# Reading the interface between an antibody Fv and ThiS

The target is the sulfur carrier protein ThiS from Flavobacteriaceae, and the binder is an antibody Fv. All the structures and binding effects described here are computed, and none has been measured.

Target sequence: MIKIQVNDSFLEIRENTNIIQVLEQLKSPIDGVAIAINNTIIPRNLWDKMKFTNNDNVLIIQATQGG

Starting design: VH: EVQLVESGGGLVQPGGSLRLSCAASGFLFNFYDMNWVRQAPGKGLEWVGEIKPKVEGSTTHYAESVKGRFTISRDDSKNSLYLQMNSLKTEDTAVYYCARAPKKNVSPGAIIHFEMPWGQGTTVTVSS VL: DIVMTQTPLSLSVTPGQPASISCKSSQSLLNSYGYTYLNWVLQKPGQSPQRLIYEVSYRSSGVPDRFSGSGSGTDFTLKISRVEAEDVGVYYCMQSLRLLTFGQGTKLEIK

The predicted pose of the binder on its target:
Amino acid sequence: MIKIQVNDSFLEIRENTNIIQVLEQLKSPIDGVAIAINNTIIPRNLWDKMKFTNNDNVLIIQATQGG
Amino acid sequence: EVQLVESGGGLVQPGGSLRLSCAASGFLFNFYDMNWVRQAPGKGLEWVGEIKPKVEGSTTHYAESVKGRFTISRDDSKNSLYLQMNSLKTEDTAVYYCARAPKKNVSPGAIIHFEMPWGQGTTVTVSS
Amino acid sequence: DIVMTQTPLSLSVTPGQPASISCKSSQSLLNSYGYTYLNWVLQKPGQSPQRLIYEVSYRSSGVPDRFSGSGSGTDFTLKISRVEAEDVGVYYCMQSLRLLTFGQGTKLEIK
Repeated sequence: MIKIQVNDSFLEIRENTNIIQVLEQLKSPIDGVAIAINNTIIPRNLWDKMKFTNNDNVLIIQATQGG
Repeated sequence: EVQLVESGGGLVQPGGSLRLSCAASGFLFNFYDMNWVRQAPGKGLEWVGEIKPKVEGSTTHYAESVKGRFTISRDDSKNSLYLQMNSLKTEDTAVYYCARAPKKNVSPGAIIHFEMPWGQGTTVTVSS
Repeated sequence: DIVMTQTPLSLSVTPGQPASISCKSSQSLLNSYGYTYLNWVLQKPGQSPQRLIYEVSYRSSGVPDRFSGSGSGTDFTLKISRVEAEDVGVYYCMQSLRLLTFGQGTKLEIK
């Protein structure tokens, strides 16, 4: 189990958990959001492939729809 | 810095109407269930109702004591939660709080640690 | 609805002494994944409620370690190892498994 910060919460997750699985755990929309890990935007096509490192800071960012 | 700020309380006569607002900041408002909780003078906390996020259909649930008279709504573009109160009774006199519900785990293998922020409350007095 | 029953409803404690509050739910608060949705909320005089404990035993941010929660199923306990003057207020157990419900509250006073 590793700990990651996601916005104002933290999660204890398995080491092989990917971004898609984290979003599912949080009941987050998959569409209309961007994901940053340690201030680096992660392209959508990597969300099912990337693993977290302990103490990663994850930001779920609502993509702007023009207001 | 997660914040919830209620407004719209006041004095109203029985049978009247009032609309409360709760302004949210510091979190992704559209991800969360939101709740209204009230506390009559000298009494304990009483749940009033909830509204689910849009991805869950924005469905609402109400305590039996307010069902049919109160309506909860949300405007995710304004990060705002509302409580429309109609046909008010003297027993509706209370401080009304908005609160963010914690996320529930939807599968094993993860532990989610959320804070449950409350607003400062807004006072509604229903009196002749 | 899940009924939450607290005992005692009032507690007067000498500073430095321990305190214990019991909460019983009318149904198990354990879900199918092994999580138990029991919370403790404190309302200090003149303040809004604040959650102290979630999932039986996890402390919310900033809550001192003299507060501890325990229990399972339907029986839960909040303990304060050494009561301080700032601990005065009303303590509620609250279930969040279904639509939120609260216990009646336990008023803690300093003697």

Binder residues carry H: for the heavy chain or L: for the light chain, and target residues have no prefix. Numbering runs sequentially along each chain and follows no antibody scheme.

The starting design holds the target mainly through CDR-H3. This loop lies along a target strand, with the backbones of H:I111 and H:H113 hydrogen bonded to those of E12 and F10. Between them, H:I112 rests against L11 and the helix residues Q25 and L26. In CDR-H1, H:L28 and H:F31 meet I60, and H:F31 also covers S28 and P29. Salt bridges join H:E56 to K27 and H:R100 to D8.

## 1. H:V106P + H:S107A + H:H113E

When H:V106P + H:S107A + H:H113E is introduced into the starting design, predicted binding declines. Originally H:V106 lies against Q25 and K27, H:S107 hydrogen bonds to Q25, and H:H113 sits on F10 and E12. The mutant cannot be placed reliably, so its contacts are unknown. A glutamate beside E12 could be repelled, but the proline and the missing hydroxyl may also contribute.

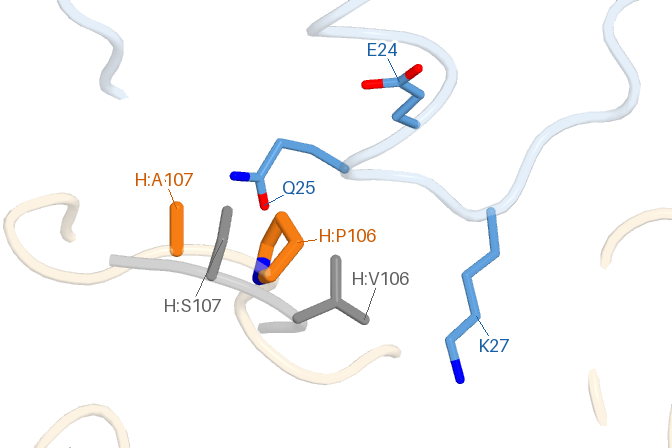
H:V106P + H:S107A is overlaid on the earlier pose, with old side chains gray, new ones orange, and target residues E24, Q25 and K27 blue. These views use one predicted model apiece and draw its polar contacts as dashes; the description keeps to bonds found in a majority of the models.

## 2. H:I111Y

The binder bearing H:I111Y is predicted to underperform the starting design. The isoleucine leans on E12 while its backbone pairs with the same residue. There is no trustworthy pose for the tyrosine, though a bulky ring in place of a strand-favoring, beta-branched side chain could disturb that pairing.

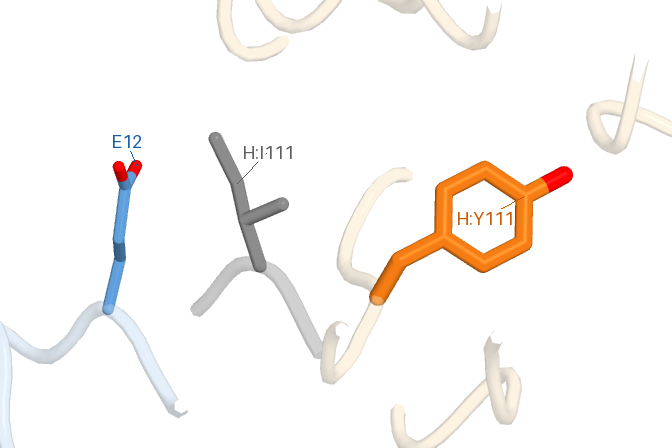
H:I111Y is shown beside target residue E12.

## 3. H:A110I + H:I111R + H:H113F

For H:A110I + H:I111R + H:H113F, the prediction flags a possible loss of affinity. These mutations alter the alanine touching Q25 and both residues that pair with the target strand. With the resulting pose uncertain, we cannot assign the loss to any one of them.

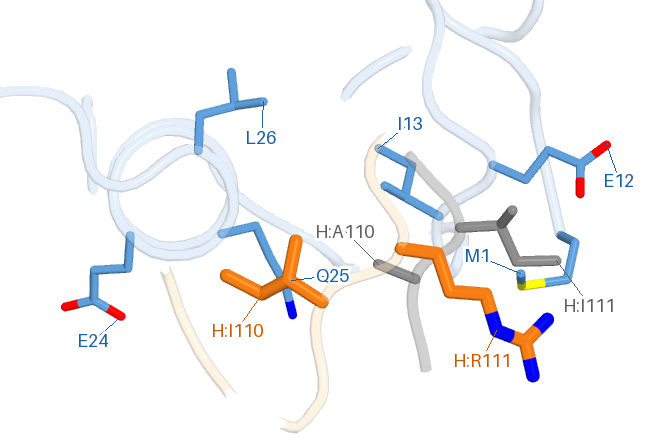
H:A110I + H:I111R is overlaid on the earlier pose near target residues M1, E12, I13 and Q25.

## 4. H:L28D + H:N105F + H:I111P

With H:L28D + H:N105F + H:I111P in the starting design, modelled binding weakens. H:L28 normally contacts I60, while H:N105 only grazes Q25. No dependable structure emerges, but there are chemical grounds for suspicion. Aspartate is a poor partner for hydrophobic I60, and proline, with its constrained backbone and no amide hydrogen, is ill suited to strand pairing at E12.

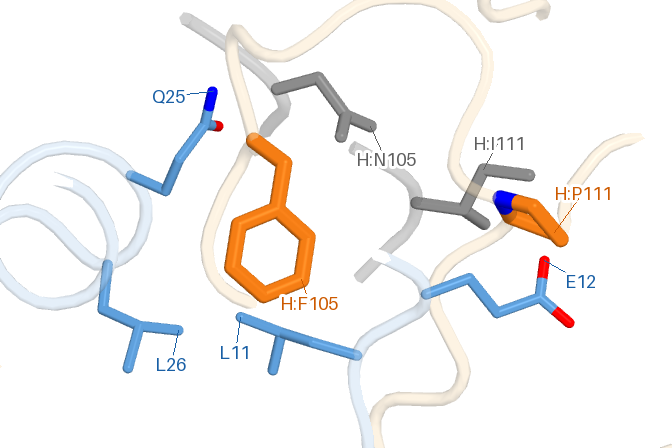
H:N105F + H:I111P is overlaid on the earlier pose with target residues L11, E12, Q25 and L26.

## 5. H:A110I

The binder bearing H:A110I alone is predicted to outperform the starting design by a wide margin. Where alanine reaches only Q25, isoleucine also meets L11, I13, T17 and Q21, spanning the space between strand and helix. Burying a larger hydrophobic side chain there probably explains the gain.

Nearby, H:G109 gains a backbone hydrogen bond with R14 and H:I111 now touches M1, while H:S107 gives up its bond to Q25. This becomes the best design so far. Mutant 3 contains the same isoleucine, so its loss presumably comes from the accompanying mutations.

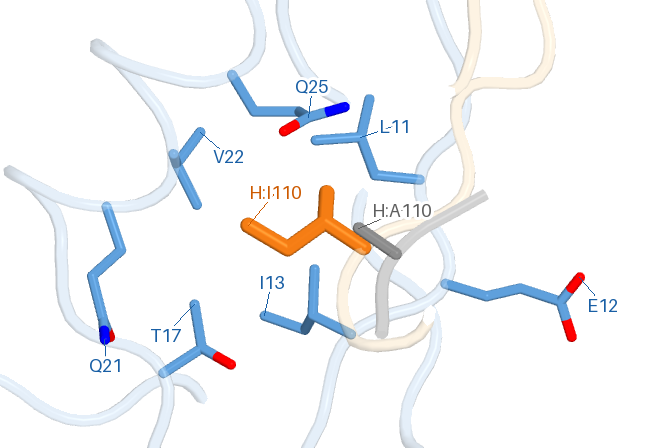
H:A110I is shown among target residues L11, I13, T17, Q21, V22 and Q25.

## 6. H:H113A

H:H113A raises a flag for a large predicted loss of affinity. In the best design so far, the histidine lies against F10 and E12 and hydrogen bonds to E12, in addition to its backbone bond with F10. Alanine could in principle keep the backbone bond, yet the mutant has no convincing pose, which suggests that the ring itself helps seat the loop.

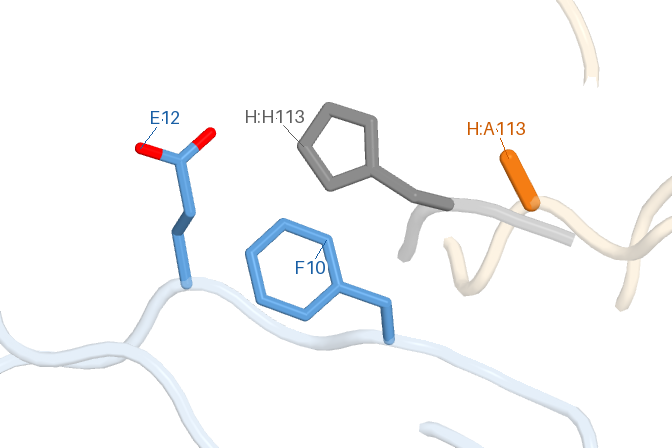
H:H113A is overlaid on the earlier pose beside target residues F10 and E12.

## 7. H:H113M

When H:H113M goes into the best design so far, computed binding falls sharply. Methionine offers bulk that alanine lacks, but it has neither a flat ring to lay against F10 nor a side-chain donor for E12. The placement is again unreliable, and size alone seems insufficient here.

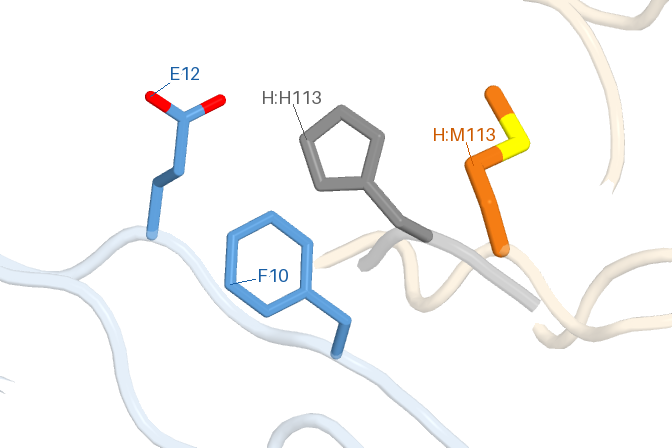
H:H113M is overlaid on the earlier pose with target residues F10 and E12.

## 8. H:F31L + H:R100N + H:H113I + L:Y58H

The mutant carrying H:F31L + H:R100N + H:H113I + L:Y58H is expected to fall far short of the best design so far. It removes the aromatic ring over S28, P29 and I60, the charge that pairs with D8, and the histidine at F10 and E12. L:Y58 makes only glancing contact with E12 to begin with. The new contacts cannot be read with confidence, and several of these changes could be costly.

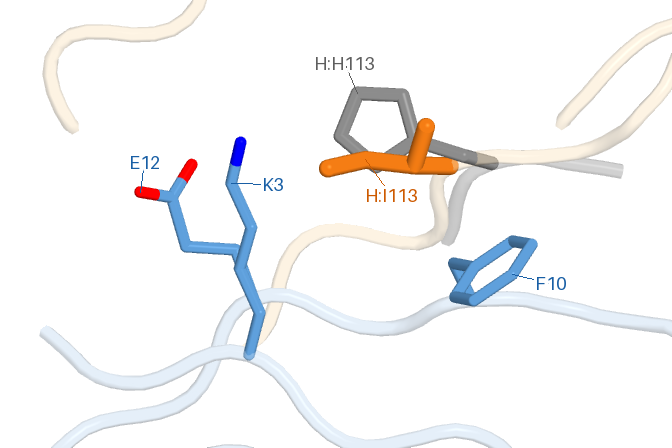
H:H113I is shown with target residues K3, F10 and E12.

## 9. H:G109D + H:I111R + H:H113K

The calculation flags H:G109D + H:I111R + H:H113K as a possible affinity loss. H:D109 keeps the backbone bond with R14 and adds packing and a salt bridge there. H:R111 stays paired with the E12 backbone but leaves M1. H:K113 forms a salt bridge with E12 and keeps its backbone bond to F10, though it no longer lies against that residue.

Elsewhere, H:I112 loses L26, while H:L28 gains N7 and H:K104 gains a backbone hydrogen bond to Q25. The lost packing on F10 and L26 may outweigh the added charge pairs.

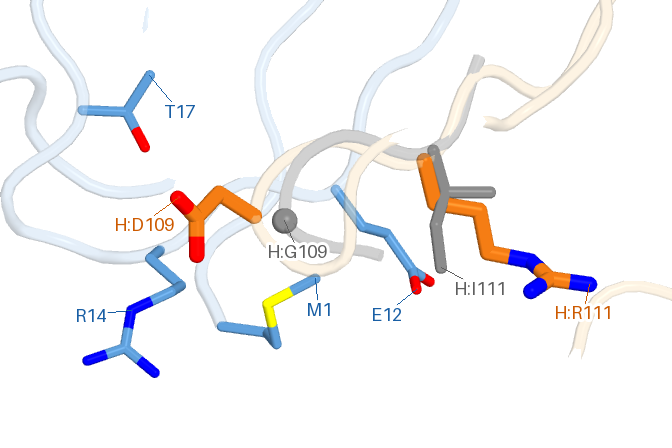
H:G109D + H:I111R is shown with target residues M1, E12, R14 and T17.

## 10. H:L28I + H:I111R + H:H113R

Once H:L28I + H:I111R + H:H113R is introduced, predicted binding drops steeply from the best design so far. The replaced side chains contact I60, M1, and F10 and E12, respectively. Arginines near E12 look sensible by charge, but no credible pose results. Losing the histidine is a plausible cause, although this mutant does not isolate it.

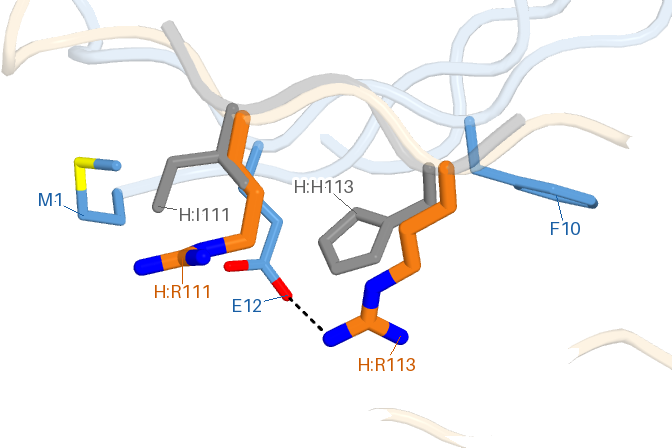
H:H113R + H:I111R is shown with target residues M1, F10 and E12.

## 11. H:R100E + H:K103Y + H:P108Q + H:I110D

The binder with H:R100E + H:K103Y + H:P108Q + H:I110D is predicted to do much worse than the best design so far. Before mutation, H:K103 touches L26 and bonds to its backbone, and H:P108 just brushes M1 and R14. The new pose is unresolved, but the other mutations look harsher. H:R100E turns the partner of D8 into a like charge, and H:I110D puts a carboxylate where isoleucine nestles against L11 and I13.

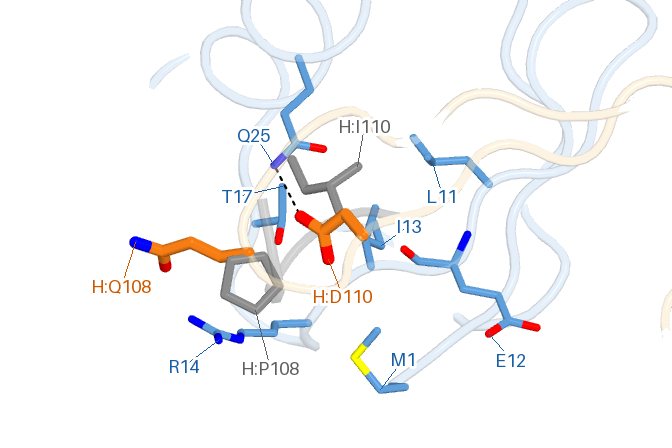
H:I110D + H:P108Q is shown with target residues M1, L11, I13, R14, T17 and Q25.

## 12. H:L28Q + H:I111M + H:H113V

H:L28Q + H:I111M + H:H113V is flagged for a large computed loss of affinity. A polar amide replaces the leucine on I60, a flexible chain replaces the isoleucine on M1, and valine cannot reproduce the histidine's hydrogen bond to E12. Without a reliable structure we can only note that the result fits the other losses seen on replacing H:H113.

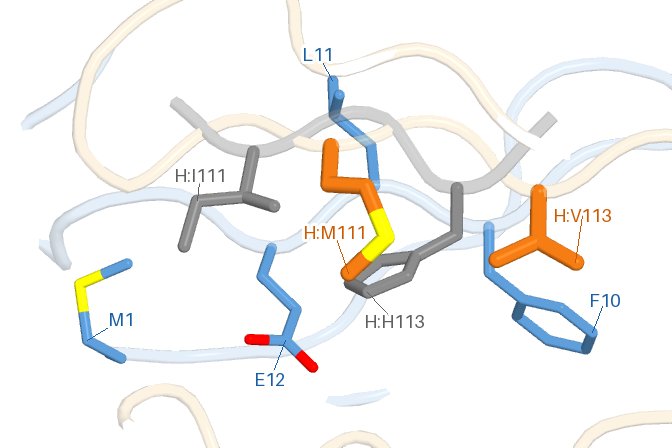
H:H113V + H:I111M is shown with target residues M1, F10, L11 and E12.

## 13. H:K103R + H:G109D + H:I111R

When H:K103R + H:G109D + H:I111R enters the best design so far, predicted binding improves greatly. H:D109 and H:R111 keep their backbone bonds and add packing and salt bridges with R14 and E12, respectively, while H:I110 extends to V22. H:R103 still touches L26, but lacks the lysine's hydrogen bond and sits near the like charge of K27.

All three mutations are carried forward. Mutant 9 shares two of them, so the difference lies in keeping H:H113, adding H:K103R, or both. The single mutants of the histidine make its retention the likelier explanation.

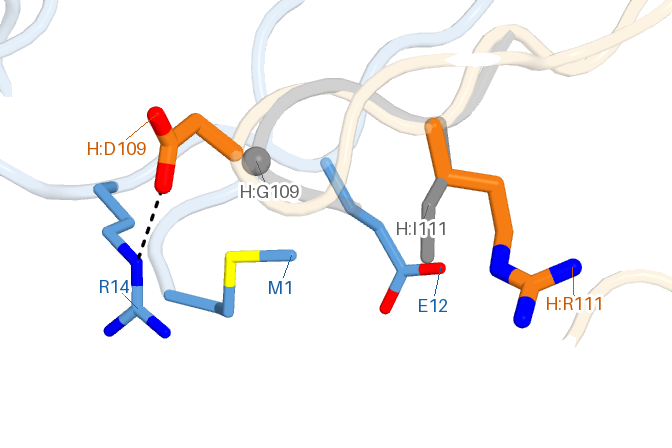
H:G109D + H:I111R is shown with target residues M1, E12 and R14.

## 14. H:F31M + H:V55L + H:E56L + H:P108S

The binder bearing H:F31M + H:V55L + H:E56L + H:P108S is predicted to underperform the best design so far by a long way. H:V55 and H:E56 both press against K27, and leucine cannot replace the glutamate's salt bridge. The ring of H:F31 also disappears from S28, P29 and I60, whereas H:P108 has little contact to lose. The mutant's placement is uncertain, but the missing charge and ring are reasonable suspects.

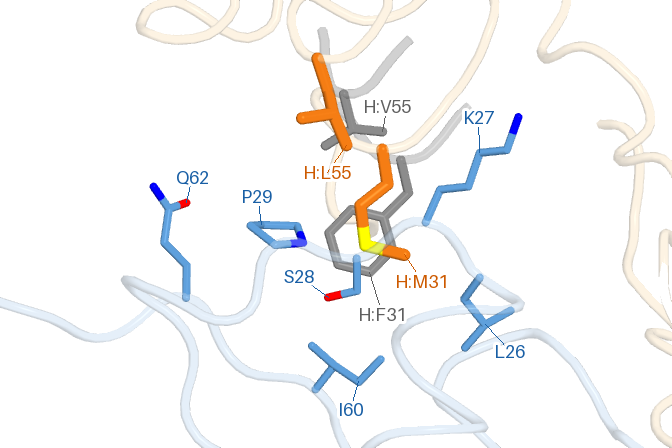
H:F31M + H:V55L is shown with target residues K27, S28, P29 and I60.

## 15. H:V55A + H:P108G + H:F114Q

For H:V55A + H:P108G + H:F114Q, the prediction signals a possible drop in affinity. Alanine gives up the valine's contact with K27, and glycine makes no lasting contact with the target. H:Q114 stays against S9 and adds a hydrogen bond to it, but H:Y32 loses its bond to D8. Reduced packing and a more flexible loop may cost more than the new bond returns.

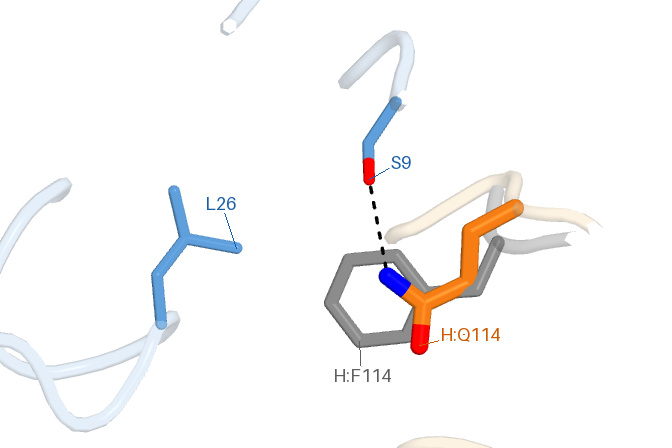
H:F114Q is shown with target residues S9 and L26.

## 16. H:R111I

When H:R111I is made in the best design so far, computed binding holds steady. Isoleucine keeps the backbone bond and trades the packing and salt bridge at E12 for contact with M1, apparently an even exchange. The gain in mutant 13 therefore seems not to require this arginine, which points toward H:G109D or H:K103R. The best design so far is unchanged and retains H:R111.

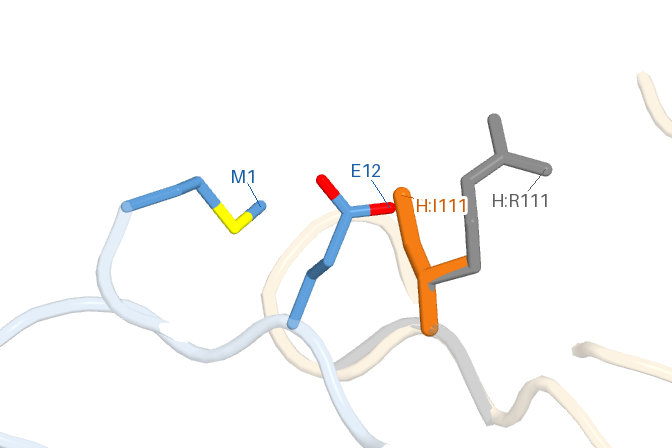
H:R111I is shown with target residues M1 and E12.

## 17. H:L28I + H:R103Q + H:R111I + H:F114S

The binder bearing H:L28I + H:R103Q + H:R111I + H:F114S is predicted to outperform the best design so far. H:I28 reaches Q62 as well as I60, and H:I111 returns to M1. H:Q103 only skims Q25, L26 and K27, and H:S114 scarcely meets S9.

Both H:R103 and H:K52 cease to present a positive charge close to K27. That relief, with the broader contact of H:I28, may offset the lost hydrogen bonds from H:N30 to Q62 and H:Y32 to D8. No single mutation can take the credit, and all four are kept.

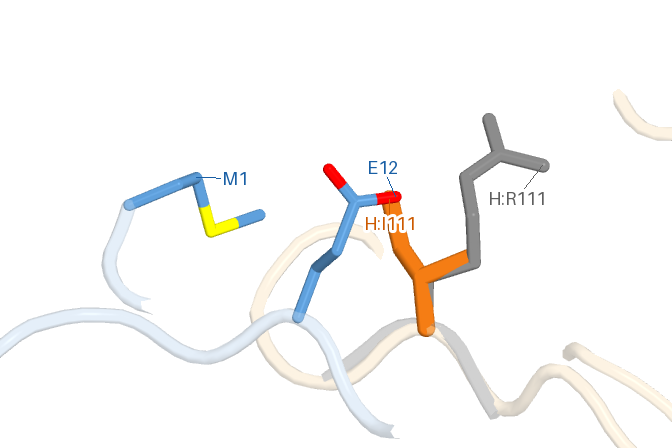
H:R111I is shown beside target residues M1 and E12.

## What ThiS wants from a binder

Mutant 17 is the best design overall and is predicted to bind far better than the start, from which it differs by H:L28I + H:K103Q + H:G109D + H:A110I + H:F114S.

Final design: VH: EVQLVESGGGLVQPGGSLRLSCAASGFIFNFYDMNWVRQAPGKGLEWVGEIKPKVEGSTTHYAESVKGRFTISRDDSKNSLYLQMNSLKTEDTAVYYCARAPQKNVSPDIIIHSEMPWGQGTTVTVSS VL: DIVMTQTPLSLSVTPGQPASISCKSSQSLLNSYGYTYLNWVLQKPGQSPQRLIYEVSYRSSGVPDRFSGSGSGTDFTLKISRVEAEDVGVYYCMQSLRLLTFGQGTKLEIK

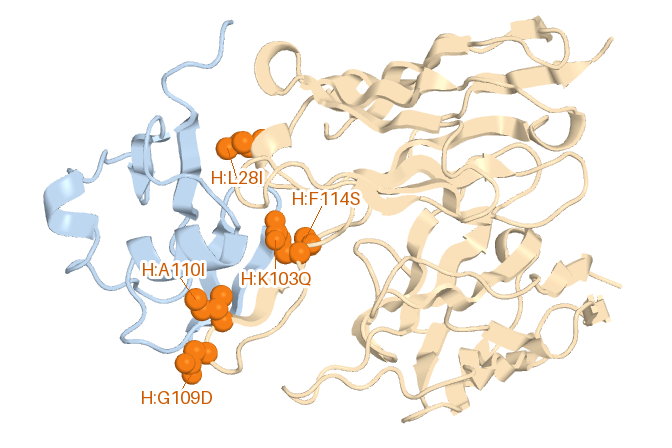
The final complex is shown with the target pale blue, the binder pale orange, and side chains that differ from the start as orange spheres.

The predictions favor a CDR-H3 whose backbone pairs with F10, E12 and R14, with hydrophobic side chains at H:110 and H:112 reaching between strand and helix. Isoleucine at H:110 is the clearest individual gain. Histidine is preferred at H:113, where every mutant that replaces it fares worse. Aspartate at H:109 complements R14, although it is never tested alone. H:111 accepts isoleucine or, alongside H:D109 and H:H113, arginine, and H:114 need not be aromatic.

Around that core, the favored designs keep H:F31 and an aliphatic residue at H:28 over I60, H:R100 opposite D8, and H:V55 beside K27. In the final design, H:D33 and H:E56 both pair with that lysine and H:103 is neutral. The evidence for these positions comes from contacts and combined mutations, so it is less certain.

The predictions argue against replacing H:H113 or putting tyrosine at H:111. More tentatively, they discourage proline in the paired strand, a charge at H:110, polar residues at H:28, and removing the charged partners of D8 and K27.